Minibinder design review: Mini-ribonuclease 3

An asparagine flanked by arginines and a lysine sits in the middle of this largely helical site on Mini-ribonuclease 3 from Bacillota. The starting design is a 73-residue minibinder that meets the site with two helices. Every structure here is predicted, and every effect on binding is a computed judgment of the modelled interface, with nothing measured.

Target sequence: MEKSVNLEKNLNDIKDRITKTYSNAQAIAMNPLALAYIGDGIYSDLIRKYLLGCGHQDVNLMTKTSINYVRASAQAQVIRVLLPELTETETRMFKRGRNTASQVPKNAAPADYRYATGFETLIGYLYLCGDLERMHELIVKSIDIINTHTS

Starting binder sequence: SEELRKEFKKLHKNYIDALKNAQEQMEEELEAKGKKLTEKQYEKIMKKFLKNEDKADDKYEKALDELEEKAAQ

The two are predicted to dock like this:
């Protein structure tokens, strides 16, 4: 009985942590790199789902194709196009992630790495505060930008 | 050069510290209000927090632009 109660409490704690939606104020105050970490995962997942919906079934080819969307240079291109459409808060979150990402002028990751980190920070912010409609809108536009540019 | 890399690391550390200080100040102001915290006071504290972070961004971006311009010479 004591073992069963402790297991149920632990499982409920885990469930709460993975299902929690944060307030805007909570999400804005999070570590920008933690937001980018979440955003990287969410964006990658939705790109894979998009490719599956395109009829892809070869996992190796899907992985290679997904790189065209998730690599830093692609994300940087996308966010540069999207910048004029961002709200004030969305722009703030992008800049916070971009600036928190470190780089040096020589032999450093290109500016694309910083911009990609900002893009992922923005996605992570929207996801965690539950603004999924806006998140999907931006990701749909991101895919369209990449498809149009590469063809 | 190694001198430019040290300068970038210092600028970035100052930026990270400025963000940390802004958050600590916000948390301290919220805690100081405690039970008396009103919705208007909360909004004012959060607006100040965001403004302090925006200032840190502006300062860092300007300093980084200047350093990158120097490195291109």
């Amino acid at each position: 009985m004591e073992k069963s109660v402790n297991l149920e409490k632990n499982l409920n704690d885990i469930k709460d942590r993975i299902t929690k939606t944060y307030s805007n104020a909570q999400a804005i105050a999070m570590n920008p790199l933690a937001l980018a970490y979440i955003g990287d995962g969410i964006y990658s997942d939705l790109i894979r789902k998009y490719l599956l919906g395109c009829g892809h079934q070869d996992v190796n080819l899907m992985t290679k194709t997904s790189i065209n969307y998730v690599r830093a240079s692609a994300q940087a291109q996308v966010i540069r196009v999207l910048l004029p459409e961002l709200t004030e808060t969305e722009t703030r979150m992008f800049k916070r992630g971009r600036n928190t990402a470190s780089q040096v002028p020589k032999n450093a990751a290109p500016a694309d790495y910083r911009y990609a980190t900002g893009f992922e920070t923005l996605i992570g912010y929207l996801y965690l505060c539950g603004d999924l409609e806006r998140m999907h809108e931006l990701i749909v536009k991101s895919i369209d930008i990449i498809n149009t540019h590469t063809s | 050069s190694e001198e430019l890399r040290k300068e970038f690391k210092k600028l970035h550390k100052n930026y990270i510290d400025a963000l940390k200080n802004a958050q600590e100040q916000m948390e301290e102001e919220l805690e100081a209000k405690g039970k008396k915290l009103t919705e208007k006071q909360y909004e004012k504290i959060m607006k100040k927090f965001l403004k302090n972070e925006d200032k840190a961004d502006d300062k860092y971006e300007k300093a980084l632009d200047e350093l990158e311009e120097k490195a291109a010479q």

That asparagine is the target's N99, and in the starting model the binder's H12, Y15, D57, Y60 and E61 surround it. The binder's E53, D54, D57 and E61 form salt bridges along the target's row of arginines, R92, R96 and R98. Farther along, binder Y42, F49 and L50 cover a nonpolar patch of target A25, I28 and A29. All mutations are in the binder, and each variant is built on and compared with the current lead, initially the starting design.

1. Y15F/L50E is predicted to bind far worse. In the current lead, Y15 rests against target N99, and L50 lies against target I28 and R92. The variant cannot be placed reliably on the target, so its contacts are unknown. A carboxylate beside the nonpolar I28 may be costly, but its effect cannot be separated from the loss of the tyrosine hydroxyl.

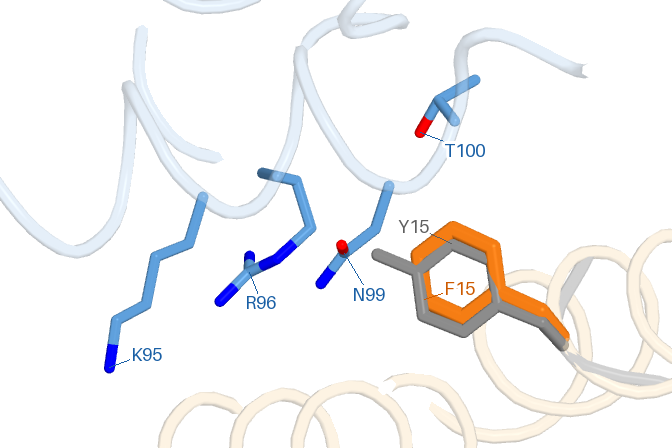
Y15F near target K95, R96, N99 and T100, with the variant laid onto the earlier design's pose, the old side chain in gray, the new one in orange and target residues in blue. Each close-up shows one of several predicted models, with close polar atoms joined by dashes; the text follows the consensus of the predictions, so the two can differ.

2. Y15R ranks lower. The arginine still lies against target N99 and adds a hydrogen bond to its backbone, while new contacts with target R92 and R114 appear elsewhere. However, binder H12 loses its own bond to the N99 backbone, and binder I16 and L19 come away from target T100 and R96. The gains apparently do not make up for a poorer seating of helix 1.

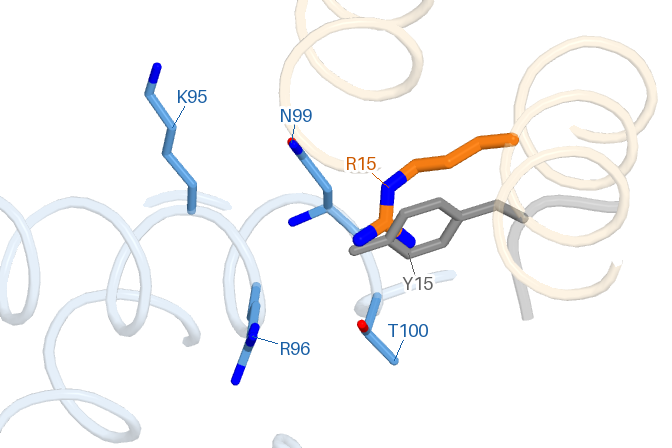
Y15R with target K95, R96, N99 and T100.

3. E61M is computed to be strongly unfavorable. E61 forms a salt bridge with target R98 and both touches and hydrogen-bonds to target N99. The methionine variant yields no trustworthy binding pose, which suggests that a nonpolar chain of similar length cannot stand in for the carboxylate.

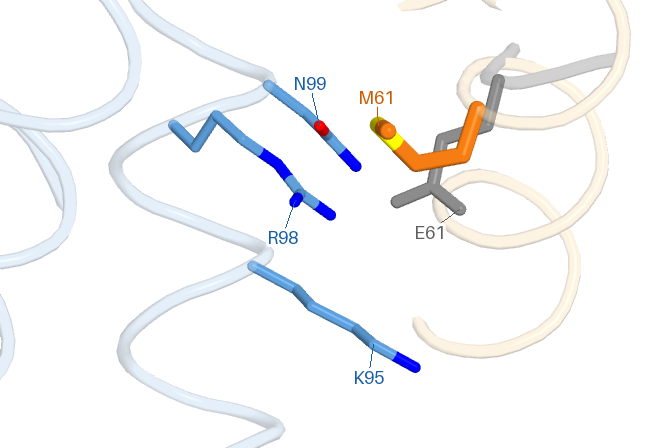
E61M with target K95, R98 and N99.

4. F8V/E61V is predicted to impair binding severely. F8 only grazes target Q103 in the current lead, whereas E61 engages target R98 and N99 through polar interactions that valine cannot make. Again the binder's placement is uncertain. Losing the acid could be explanation enough, given variant 3, though F8V may contribute.

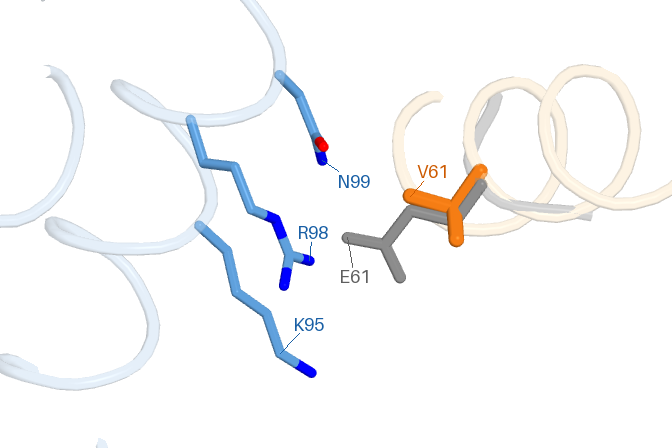
E61V near target K95, R98 and N99, with the variant laid onto the earlier design's pose.

5. A71L leaves the ranking essentially unchanged. Neither alanine nor leucine makes a lasting contact with the target from this position near the binder's C-terminus, so the added bulk seems to have nothing to engage. The mutation is not kept, and the starting design remains the current lead.

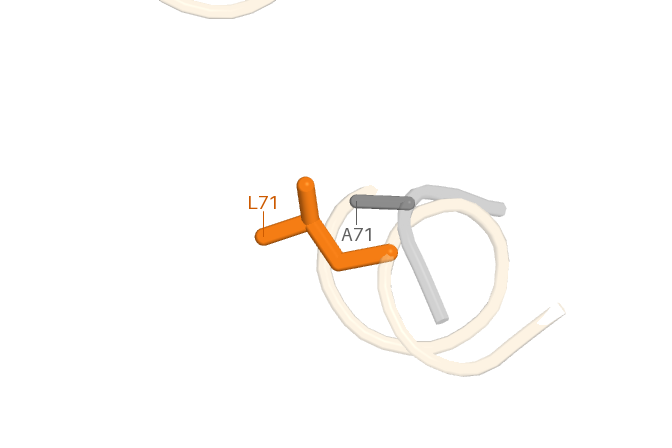
A71L, with the old binder laid onto the new pose and no target residue near enough to draw.

6. L50I is predicted to improve binding. Isoleucine touches the same target residues as leucine, I28 and R92, and binder D54 now lies snugly against R92 as well as pairing with its charge. Branching closer to the backbone may fit this spot better while keeping it nonpolar. L50I is carried forward.

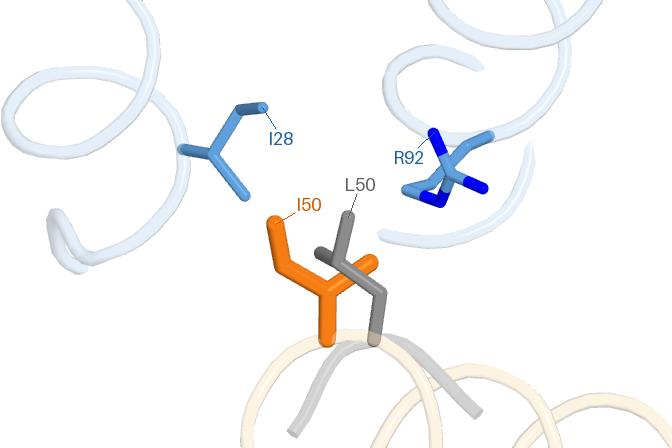
L50I with target I28 and R92.

7. Q23H/Y60F ranks higher and becomes the current lead. Histidine at 23 only brushes target A29, as glutamine does, and phenylalanine at 60 keeps the ring against target N99. The hydroxyl at 60 therefore looks dispensable. The contacts do not explain the gain or show which mutation supplies it.

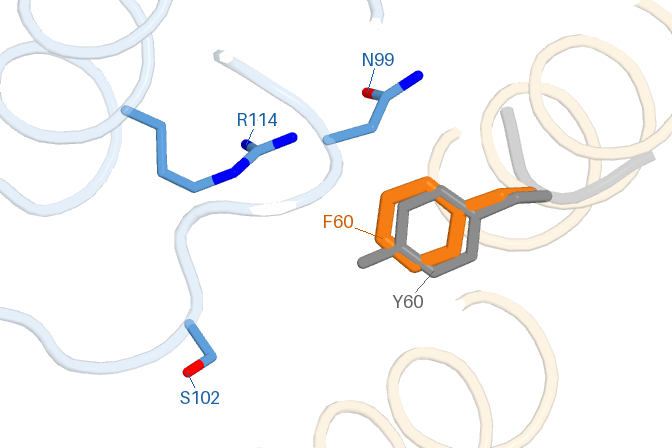
Y60F with target N99, S102 and R114.

8. D54N/L64F is predicted to destabilize the complex greatly. D54 forms salt bridges with target R92 and R96, whereas the neutral N54 hydrogen-bonds to them, reaching R92 through a backbone bond. R92 pairs with binder D57 and D58 instead and loses its contact with binder I50, while D57 gives up its packing against R96 and its hydrogen bond to target N99. Position 64 skims target R114 with either side chain. The missing charge plausibly reorganizes the polar network, although neither mutation is tested alone.

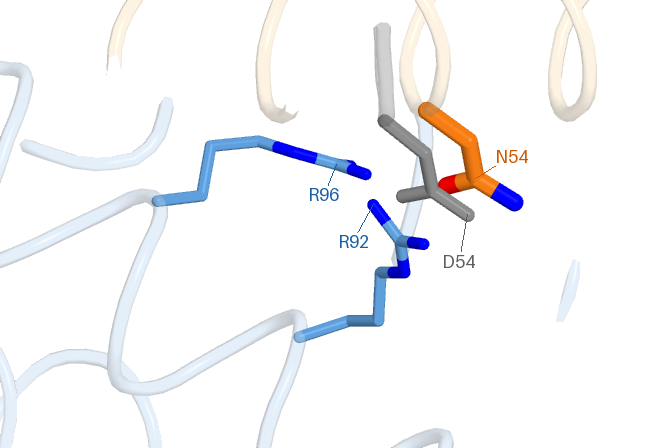
D54N with target R92 and R96.

9. With D57E, the design is predicted to bind worse. Glutamate preserves the salt bridge to target R96 and the hydrogen bond to target N99, but leans on target K95 instead of R96. Binder L19, D54 and E61 lose their packing against target R96, R92 and K95, respectively, while binder Y42 picks up target A25. Since the charge is the same, the extra length probably disturbs the surrounding fit.

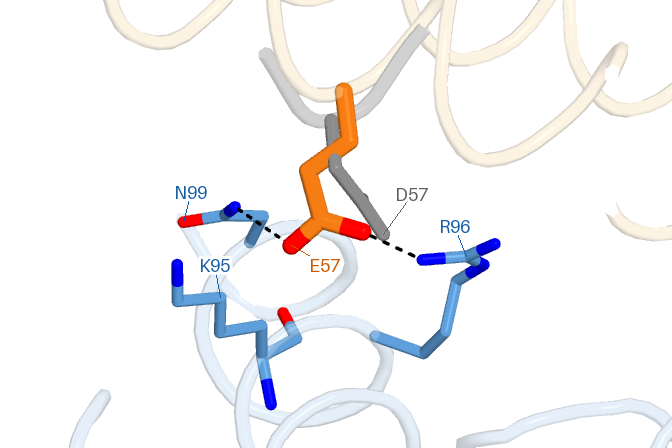
D57E with target K95, R96 and N99.

10. L64K ranks far lower. The leucine makes only glancing contact with target R114, and the lysine finds no steady partner. Binder E61 also loses the packing and salt bridge it has with target K95 in the current lead. These changes are modest for so large a drop, and a likely further cause is the positive charge introduced near target R98 and R114.

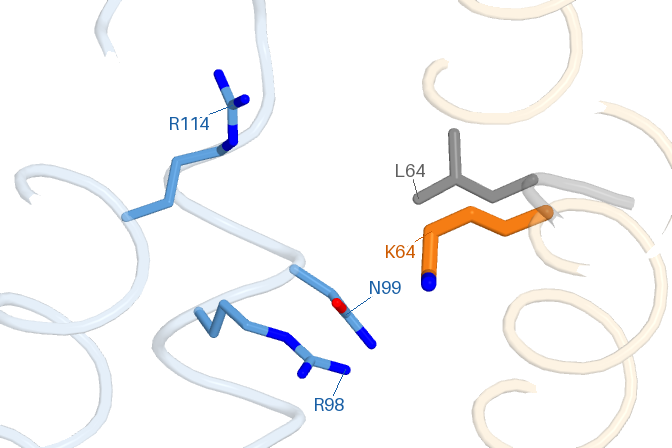
L64K with target R98, N99 and R114.

11. Y15I/L19K is computed to be highly unfavorable. Isoleucine at 15 still touches target N99, but position 19 trades nonpolar contact with target R96 for a positive charge right beside it. Binder D57 loses both its salt bridge and its packing with R96, although binder F8 gains contact with target R114. Repulsion is a reasonable explanation, and removing the ring at 15 may add to the cost.

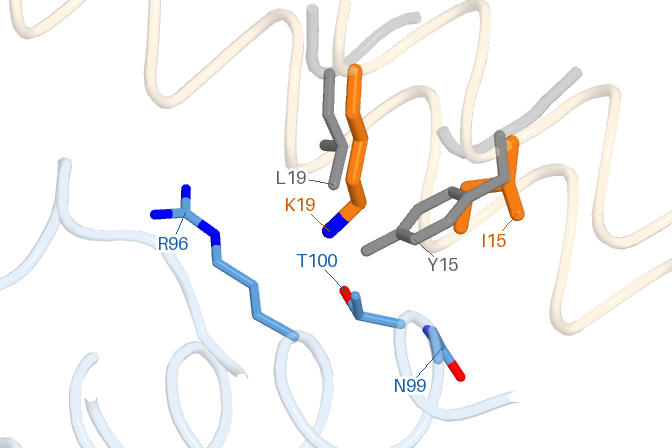
Y15I/L19K with target R96, N99 and T100.

12. R5E/E61D is predicted to stabilize the complex. The shorter D61 keeps the salt bridge to target R98 and the hydrogen bond to target N99, while giving up its contacts with target K95 and its packing against N99. R5 touches target V104 and K106 in the starting model but has no persistent contact in the current lead, and E5 has none either. Binder H12 gains a hydrogen bond to the backbone of target A101. A better-fitting acid at 61 or a more negative binder facing a basic site could each account for the gain. Both mutations are carried forward.

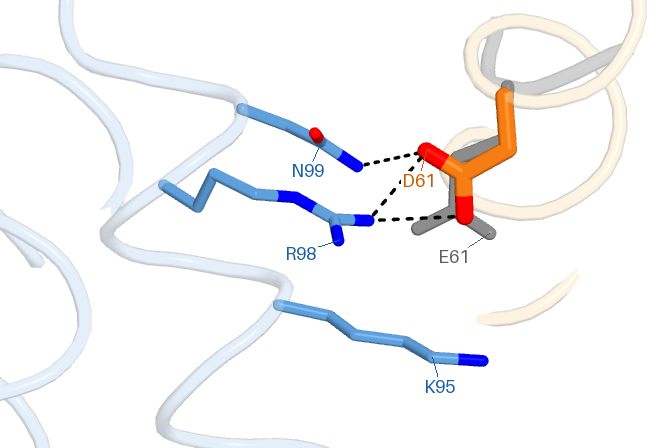
E61D with target K95, R98 and N99.

13. Y15H/F49M is predicted to bind much worse. Histidine maintains contact with target N99, but methionine fails to hold the contact that F49 makes with target A29. Poorer coverage of the nonpolar patch may be responsible, as may the smaller, more polar ring at 15.

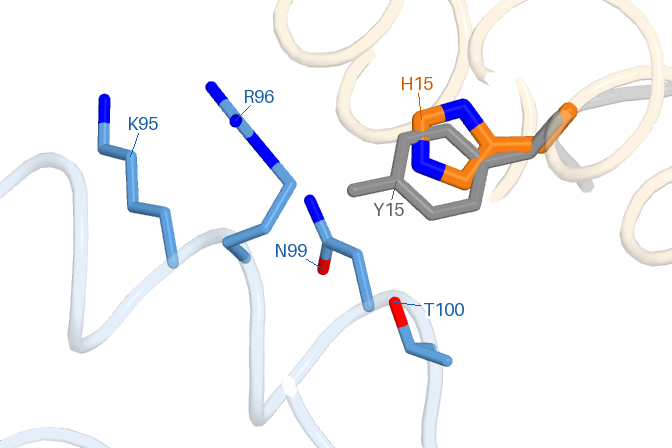
Y15H with target K95, R96, N99 and T100.

14. F49N/D61E ranks lower than the current lead. Asparagine hardly reaches target A29, where phenylalanine sits in close contact. Glutamate at 61 keeps its bonds to target R98 and N99 and recovers both the salt bridge to target K95 and the packing against N99. The cost could lie in losing the ring at 49, lengthening the acid, or both.

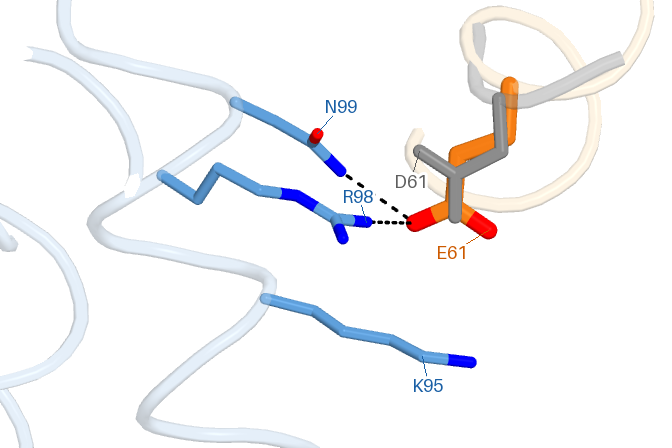
D61E with target K95, R98 and N99.

15. Y15F/F60M is predicted to impair binding. Both new side chains stay against target N99, F15 also reaches target T100, and binder D61 gains a salt bridge with target K95. Binder H12, however, loses its hydrogen bond to the N99 backbone, as it does in variant 2. Tyrosine at 15 may help to position H12, though the loss of the ring at 60 could also matter.

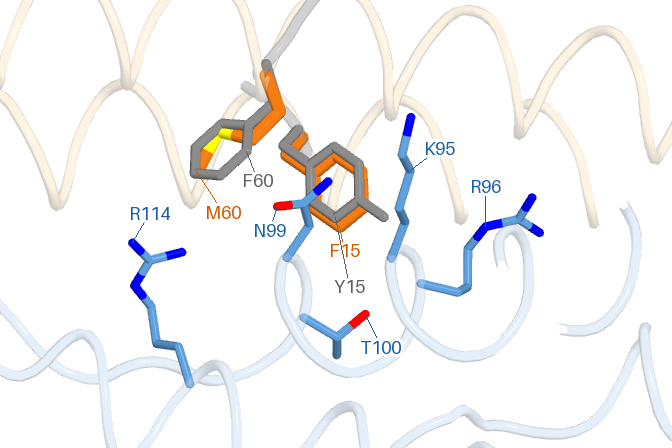
Y15F/F60M with target K95, R96, N99, T100 and R114.

16. Y15Q/D57Q is computed to be very unfavorable. In the current lead, Y15 lies against target N99, and D57 links that asparagine to target R96. No dependable pose emerges for the variant. Removing a ring and a charge together plausibly undermines the center of the interface, but the share of each is unknown.

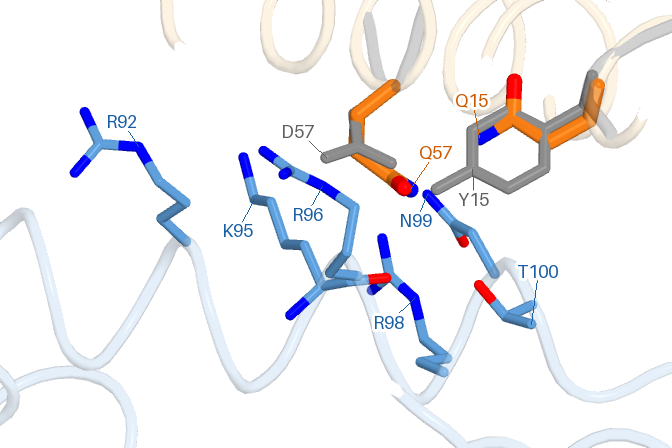
Y15Q/D57Q near target R92, K95, R96, R98, N99 and T100, with the variant laid onto the earlier design's pose.

The best design overall is variant 12, which carries R5E/Q23H/L50I/Y60F/E61D. It ranks far higher than the starting design, and its interface is predicted with confidence.

Final binder sequence: SEELEKEFKKLHKNYIDALKNAHEQMEEELEAKGKKLTEKQYEKIMKKFIKNEDKADDKFDKALDELEEKAAQ

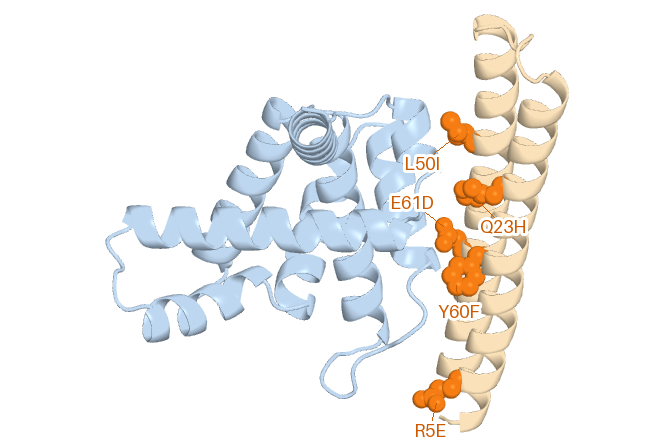
The whole final complex, with the target in pale blue, the binder in pale orange and the side chains that differ from the start as orange spheres.

Against this target, the predictions favor a row of acids on binder helix 2 facing the target's arginines: E53 with R96, D54 with R92 and R96, D57 with R96, and D61 with R98. Every variant that removes the charge at 54, 57 or 61 ranks far lower, although only position 61 is neutralized on its own. Aspartate is preferred to glutamate at 57, and the paired mutations are consistent with the same preference at 61.

Around target N99, the favored binder has D57 and D61 as hydrogen-bond partners, the rings of Y15 and F60 alongside, and H12 bonded to the target backbone from N99 to A101. All variants that replace Y15 rank lower, though most carry a second mutation. Nonpolar binder residues complete the modelled interface: F8 on target R114, I16 on T100, L19 on R96, M46 on A25, F49 on A29, and I50 on I28 and R92, where isoleucine outranks leucine.

The predictions argue against neutralizing the interface acids, lengthening D57, or placing a positive charge at binder position 15 or 64. On the weaker evidence of paired mutations, they also disfavor lysine at 19, glutamate at 50 and the loss of an aromatic ring at 49 or 60.